Student: The target is a nitroreductase family deazaflavin-dependent oxidoreductase from Nocardiaceae: MHPISKAALMFRNRAAVALYRRSNGRLGGRSVGLPVLLLTVPGRKTGLSRTTPVIYLEHGSSYVVVGSAFGAKTDPDWVKNLVVAKSAVIRVGDREWEVSARIAVDEERDRLWHEVVMPALPVIAKHEEKSGRMFALGVLVRL

The starting design is a 63-residue minibinder: MKLTLEEFARRLEKIIDADESDDSEFKSERELADQLIELLLEFIESNPGVNIDELIDEFFGVI

Predicted structure:
Amino acid sequence: MHPISKAALMFRNRAAVALYRRSNGRLGGRSVGLPVLLLTVPGRKTGLSRTTPVIYLEHGSSYVVVGSAFGAKTDPDWVKNLVVAKSAVIRVGDREWEVSARIAVDEERDRLWHEVVMPALPVIAKHEEKSGRMFALGVLVRL
Amino acid sequence: MKLTLEEFARRLEKIIDADESDDSEFKSERELADQLIELLLEFIESNPGVNIDELIDEFFGVI
């Protein structure tokens, strides 16, 4: 079986990003049948940008991304960093865009979860339940 | 000889471990990608019919 430690997980991100960029998303551009984008956000503490592959769902003119972090007990760093930066760069395949970014709250979060996320990936509800937290939803709009 | 999934995983871990070194002369992202792609192509050649998307998702999945 393949090791999935926290250190190996961070390293898998670098490898996944490398494959994605080199292949313009032909490798690593899908996960569990859903499309993947590369999300680049400046770090809230260091200012240094971090790039993370995340699944996304299109909803209207928005990209909806889920802060599942493999079911971890805490939100992934990019969620916290988006709250501060309110913007990001996304790469979809071979194209990049600047986006405005916000975290959906309250009724908007619940509507996106039930109407967009769960229909596209029903198993995600079990992942959220096991994590003990509500997964944050990022709403990204091209600038 | 045929590259098994077990040997593929071992070699993948070796590539990952080398990239983890805190060496300022460590390979660029492009060099890392080239190493990974070379290994993937070797596995594909040894295992015709493998589902590439499933293989990549097993090791590099994001959910």

Where does it sit?

Tutor: Along a target helix where Phe11, Ala15, Ala16, Ala18 and Leu19 offer a nonpolar surface bordered by Arg12, Arg14, Arg21 and Arg22. The site continues over loop residues Leu27, Ser31 and Val32 to a strand at Pro53 through Ile55. All structures and outcomes here are computed predictions, with no assay behind them.

Student: Ile16His with Ala33His: keep or toss?

Tutor: Toss; predicted binding worsens greatly. Binder Ile16 rests against target Phe11, and Ala33 against target Ala18 and Arg22. Polar rings may fit these spots poorly, but the mutant has no reliable placement to check.

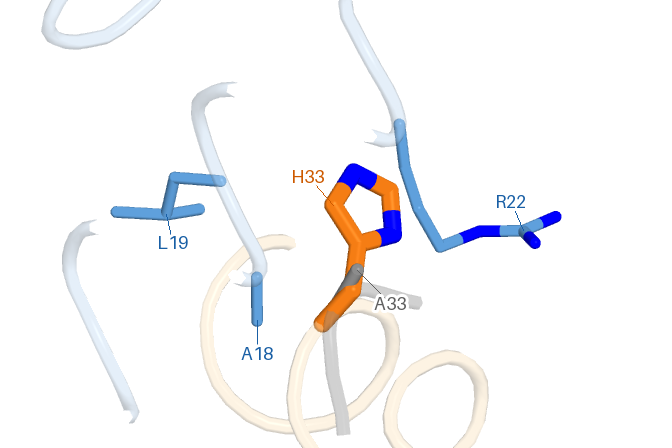
Ala33His near target Ala18, Leu19 and Arg22, with the old side chain gray, the new one orange and target residues blue. In every panel, a dashed line is a polar contact in that particular model; the text counts only contacts that most of the models share.

Student: Which direction does binding move with Glu20Arg and Asp23Pro?

Tutor: Upward, in the prediction, so this becomes the baseline. Binder Arg20 lies against target Phe11, as the glutamate does, while loop position 23 has no lasting contact either way. Arginine may suit the aromatic ring, or proline may stiffen the loop; the contacts don't settle it.

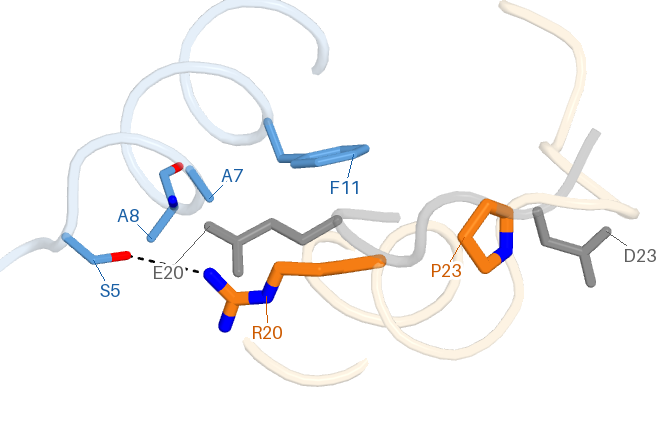
Glu20Arg and Asp23Pro with target Ala7, Ala8 and Phe11.

Student: Is the Ile16Val, Asp19Thr mutant a stronger binder?

Tutor: No, it is predicted to be weaker. The shorter valine keeps target Phe11 but loses Ala15, and the uncharged threonine gives up the salt bridge to target Arg14. Either loss could matter.

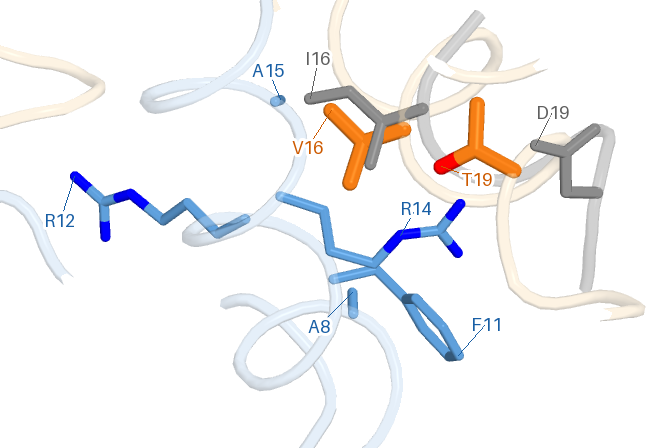
Ile16Val and Asp19Thr with target Phe11, Arg14 and Ala15.

Student: Would Arg20Tyr with Asp57Val mature affinity?

Tutor: No, modelled affinity erodes sharply. Tyr20 still meets target Phe11. Binder Asp57, in the third helix, hydrogen-bonds to target Ser31 and the Val32 backbone, whereas valine only leans on Ser31. Those lost bonds are a plausible cost.

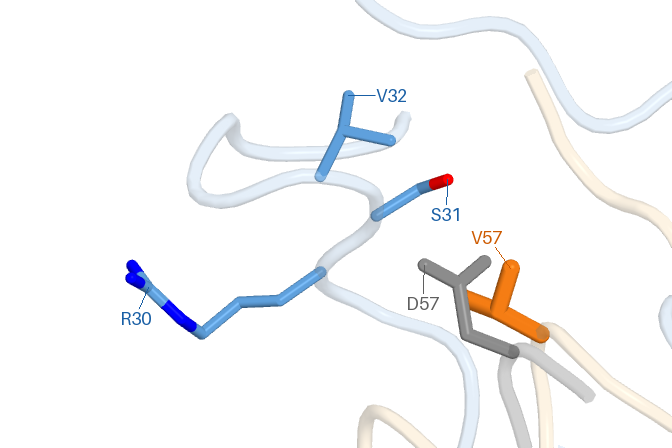
Asp57Val with target Arg30, Ser31 and Val32.

Student: Is Phe60Leu with Val62Leu an upgrade over the baseline?

Tutor: No, it's a predicted sideways move, and the baseline stays. In the binder's tail, Phe60 spans target Arg12, Ala15, Ala16 and Leu19, while leucine retains only Ala15. Leu62 trades target Pro53 and Ile55 for Val36 and loses a backbone hydrogen bond to Ser31. The contacts don't explain why this is tolerated.

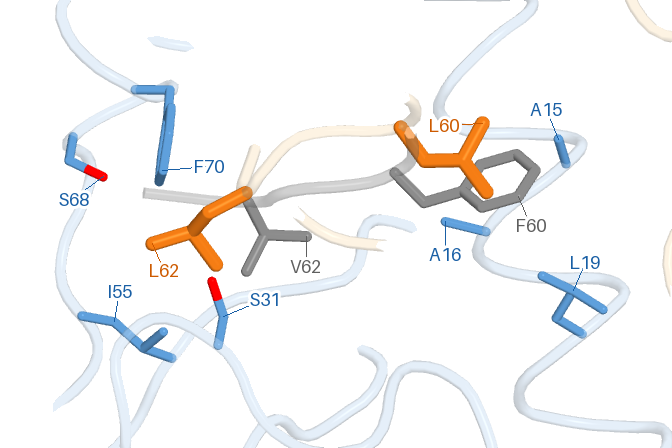
Phe60Leu and Val62Leu with target Ala15, Ala16, Leu19, Ser31 and Ile55.

Student: My colleague thinks the Phe60Asn, Gly61Met mutant binds more poorly. Is that true?

Tutor: Yes, far more poorly by prediction. Small, polar Asn60 hardly grazes the surface the ring covers. Met61 reaches target Phe70, but the glycine's backbone hydrogen bond to target Arg12 disappears, and the binder shifts. That nonpolar patch probably needs a hydrophobic partner.

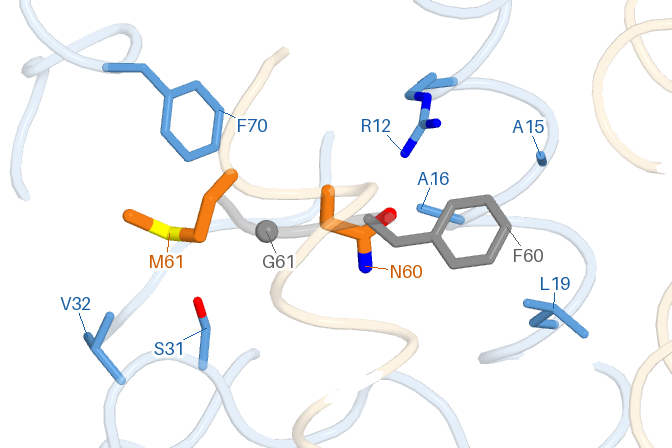
Phe60Asn and Gly61Met with target Arg12, Ala15, Ala16, Leu19 and Phe70.

Student: Arg20Met with Leu32Ala: keep or toss?

Tutor: Toss; computed binding falls steeply, with no trustworthy pose. In the baseline, Arg20 meets target Phe11, and second-helix Leu32 covers target Arg14, Ala15 and Ala18. Alanine could leave a gap there, though the methionine may contribute too.

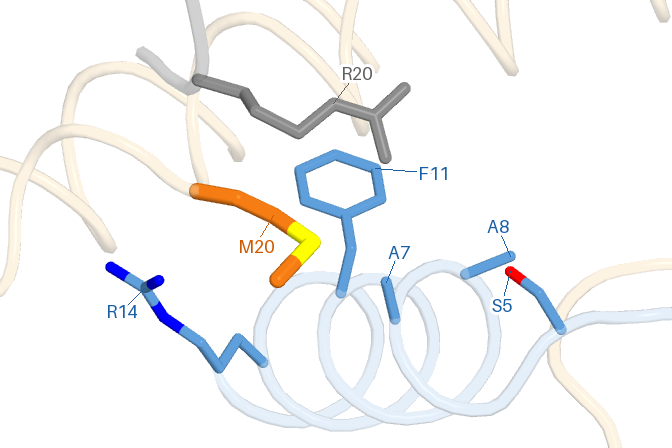
Arg20Met with target Ala7, Phe11 and Arg14.

Student: Which way does binding go with Asp53Asn and Asp57Gln?

Tutor: Downward, as modelled. Binder Asp53 only brushes target Arg26 and Arg30, and asparagine has no stable contact. Gln57 preserves the hydrogen bonds to target Ser31 and Val32, so those alone seem insufficient. Removing negative charge near arginines may hurt.

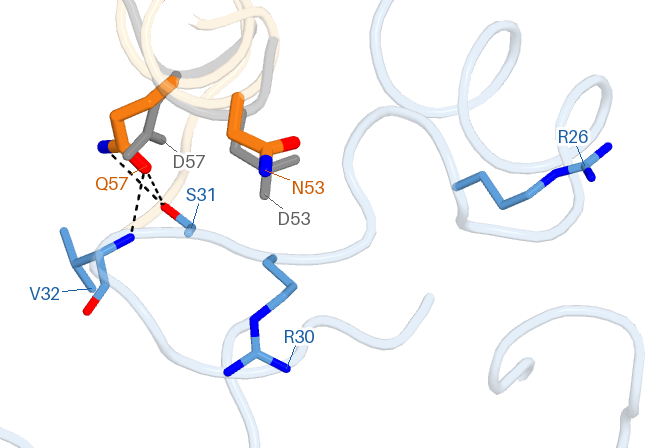
Asp53Asn and Asp57Gln with target Arg26, Arg30, Ser31 and Val32.

Student: Does Arg20Tyr with Asp57Tyr make a stronger binder?

Tutor: No, a much weaker one is predicted. Tyr20 keeps target Phe11. Tyr57 spreads over target Gly28, Ser31, Val36 and Pro53 and hydrogen-bonds to the Gly28 backbone, but loses the aspartate's bonds. Since the Asp57Val mutant also carries Arg20Tyr, that shared mutation could underlie both drops.

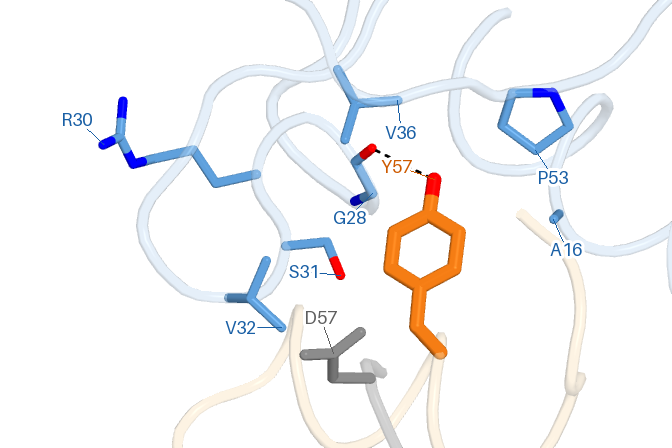
Asp57Tyr with target Gly28, Ser31, Val32, Val36 and Pro53.

Student: Would Phe59Val with Phe60Val count as affinity-maturing?

Tutor: No, expected affinity drops heavily. Binder position 59 loses its backbone hydrogen bond to target Arg12, and Val60 holds target Ala15 and Ala16 without Arg12 or Leu19. The tolerated Leu60 covers less still, so the trouble may be branched valines disturbing the end of the binder's helix.

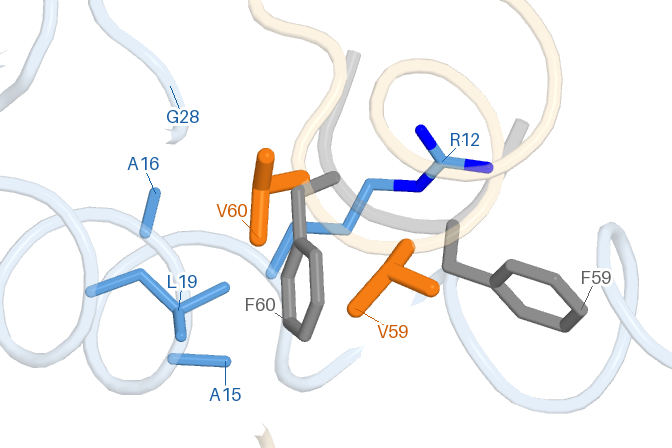
Phe59Val and Phe60Val with target Arg12, Ala15, Ala16 and Leu19.

Student: Is Leu36Gln with Phe59Met an upgrade?

Tutor: No, it's a predicted downgrade. Met59 retains the backbone bond to target Arg12. Binder Leu36 sits against target Ala15 and Leu19; glutamine adds a hydrogen bond to the Ala15 backbone but loses Leu19, as does binder Phe60. A polar group seems a poor trade here.

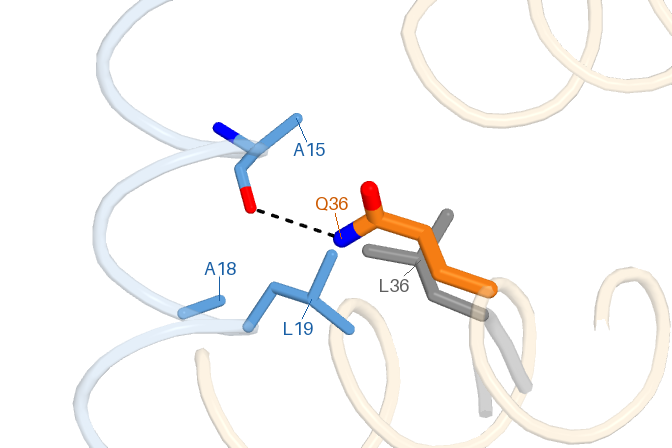
Leu36Gln with target Ala15, Ala18 and Leu19.

Student: Is my colleague right that Glu29Arg with Ile63Leu weakens binding?

Tutor: Yes, and the predicted loss is large. Binder Glu29 touches target Ala18 and forms a salt bridge with Arg21; arginine loses both and brings positive charge near target Arg14. Terminal Leu63 adds target Val32, Ile124 and His127 to its contacts, so the charge reversal is the likelier cause.

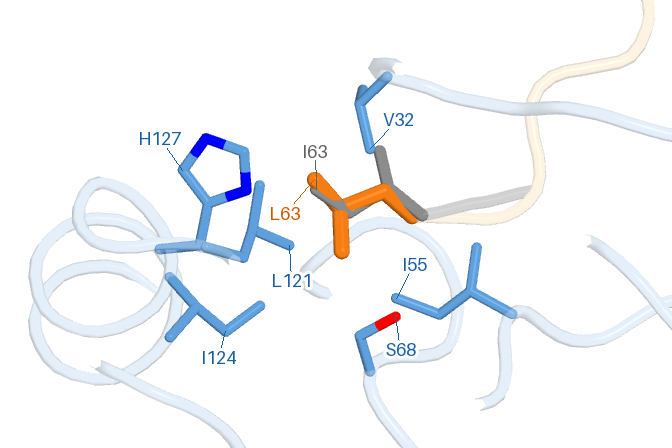
Ile63Leu with target Val32, Ile55, Leu121, Ile124 and His127.

Student: Phe26Ile with Leu32Phe: keep or toss?

Tutor: Toss; modelled binding worsens. Binder loop residue Phe26 reaches target Phe11, and isoleucine doesn't. Phe32 keeps target Arg14 and Ala15 but loses Ala18, while binder Lys27 loses its backbone bond to Arg14. The bulkier ring may disturb the fit.

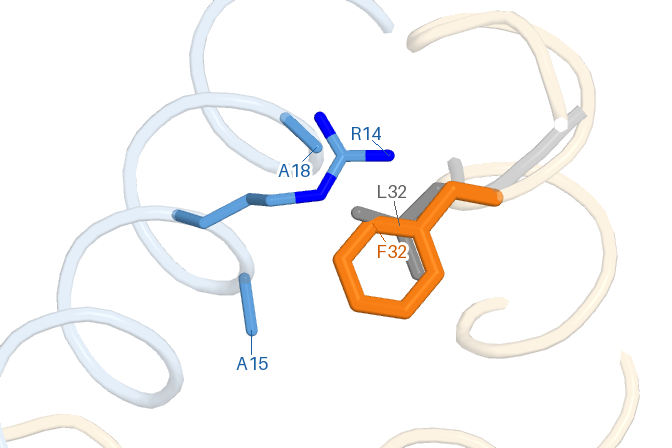
Leu32Phe with target Arg14, Ala15 and Ala18.

Student: Where does binding move with Ile37Pro and Leu40Phe?

Tutor: Far downward, in the prediction. Binder position 37 keeps target Arg22 and swaps Leu27 for Leu19, and position 40 touches target Leu19 either way. The contacts explain little, but proline lacks a backbone NH and may strain the second helix.

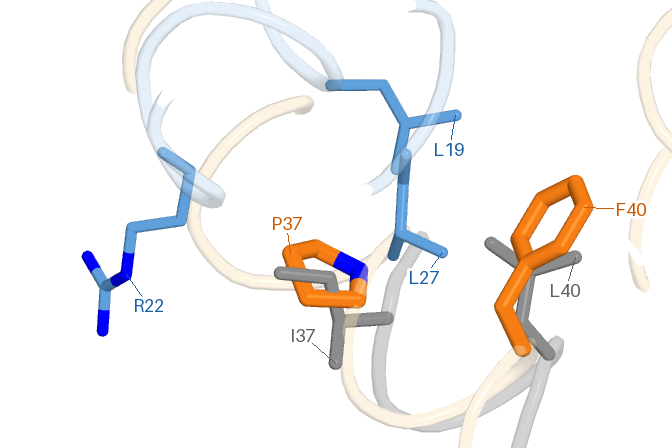
Ile37Pro and Leu40Phe with target Leu19, Arg22 and Leu27.

Student: Is the Ala33Gly, Gly61Pro mutant a stronger binder?

Tutor: Yes, it is predicted to be stronger and becomes the baseline. Gly33 only skims target Ala18 and Arg22, where alanine makes firm contact. Pro61 meets target Phe70 and forgoes the backbone bond to Arg12, while binder Glu13 gains a salt bridge with that arginine. Met61 also reaches Phe70, so tail rigidity or extra room at position 33 may matter more; neither mutation is isolated.

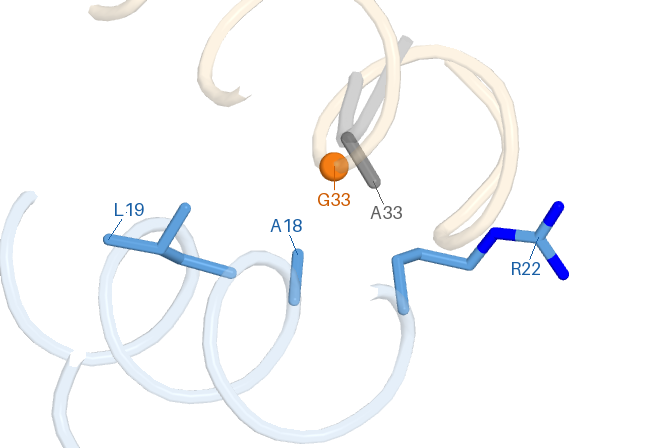
Ala33Gly with target Ala18, Leu19 and Arg22.

Student: Would Glu13Asp with Asp57Pro mature affinity?

Tutor: No, computed affinity erodes. Asp13 keeps the salt bridge to target Arg12. Pro57 still touches target Ser31 but loses the hydrogen bonds to it and to Val32, which is the more evident cost.

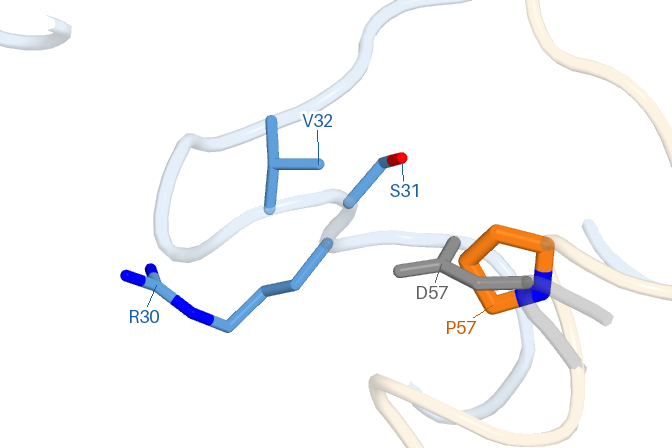
Asp57Pro with target Arg30, Ser31 and Val32.

Student: Which design is best overall?

Tutor: The one carrying Glu20Arg, Asp23Pro, Ala33Gly and Gly61Pro. It has a confidently modelled interface and is predicted to bind far better than the start.

Its sequence is: MKLTLEEFARRLEKIIDADRSDPSEFKSERELGDQLIELLLEFIESNPGVNIDELIDEFFPVI

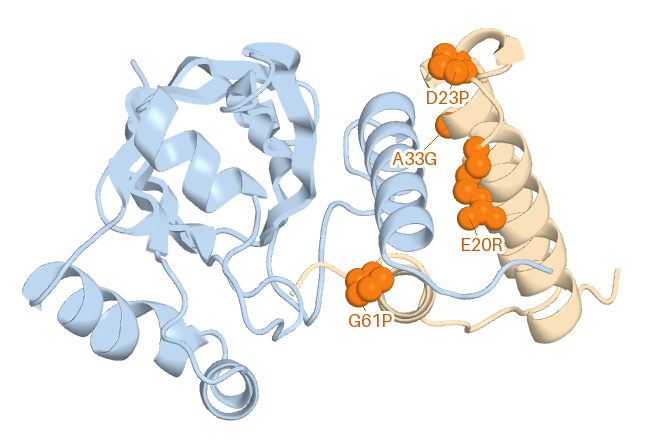
The final complex, with the target pale blue, the binder pale orange and side chains that differ from the start as orange spheres.

Student: So what does this target want from a binder?

Tutor: The predictions favor hydrophobic cover along the target helix, edged with acids, though paired mutations leave individual roles uncertain. Binder Ile16, Phe26 and Arg20 surround target Phe11, while Leu32, Leu36, Ile37, Leu40 and Phe60 cover the stretch from Ala15 to Arg22. Leucine is tolerated at binder position 60 alongside Leu62.

Binder Glu13, Asp19, Glu29 and Asp34 pair with target Arg12, Arg14, Arg21 and Arg22, respectively. Binder Asp57 bonds to target Ser31 and Val32, and every mutant replacing it fares worse. The favored design also has glycine at 33, prolines at 23 and 61, and hydrophobic residues at 62 and 63 against target Ile55.

The predictions argue against polar side chains on the nonpolar patch, much smaller or larger ones at binder position 32, positive charge at 29, and prolines within the binder's helices.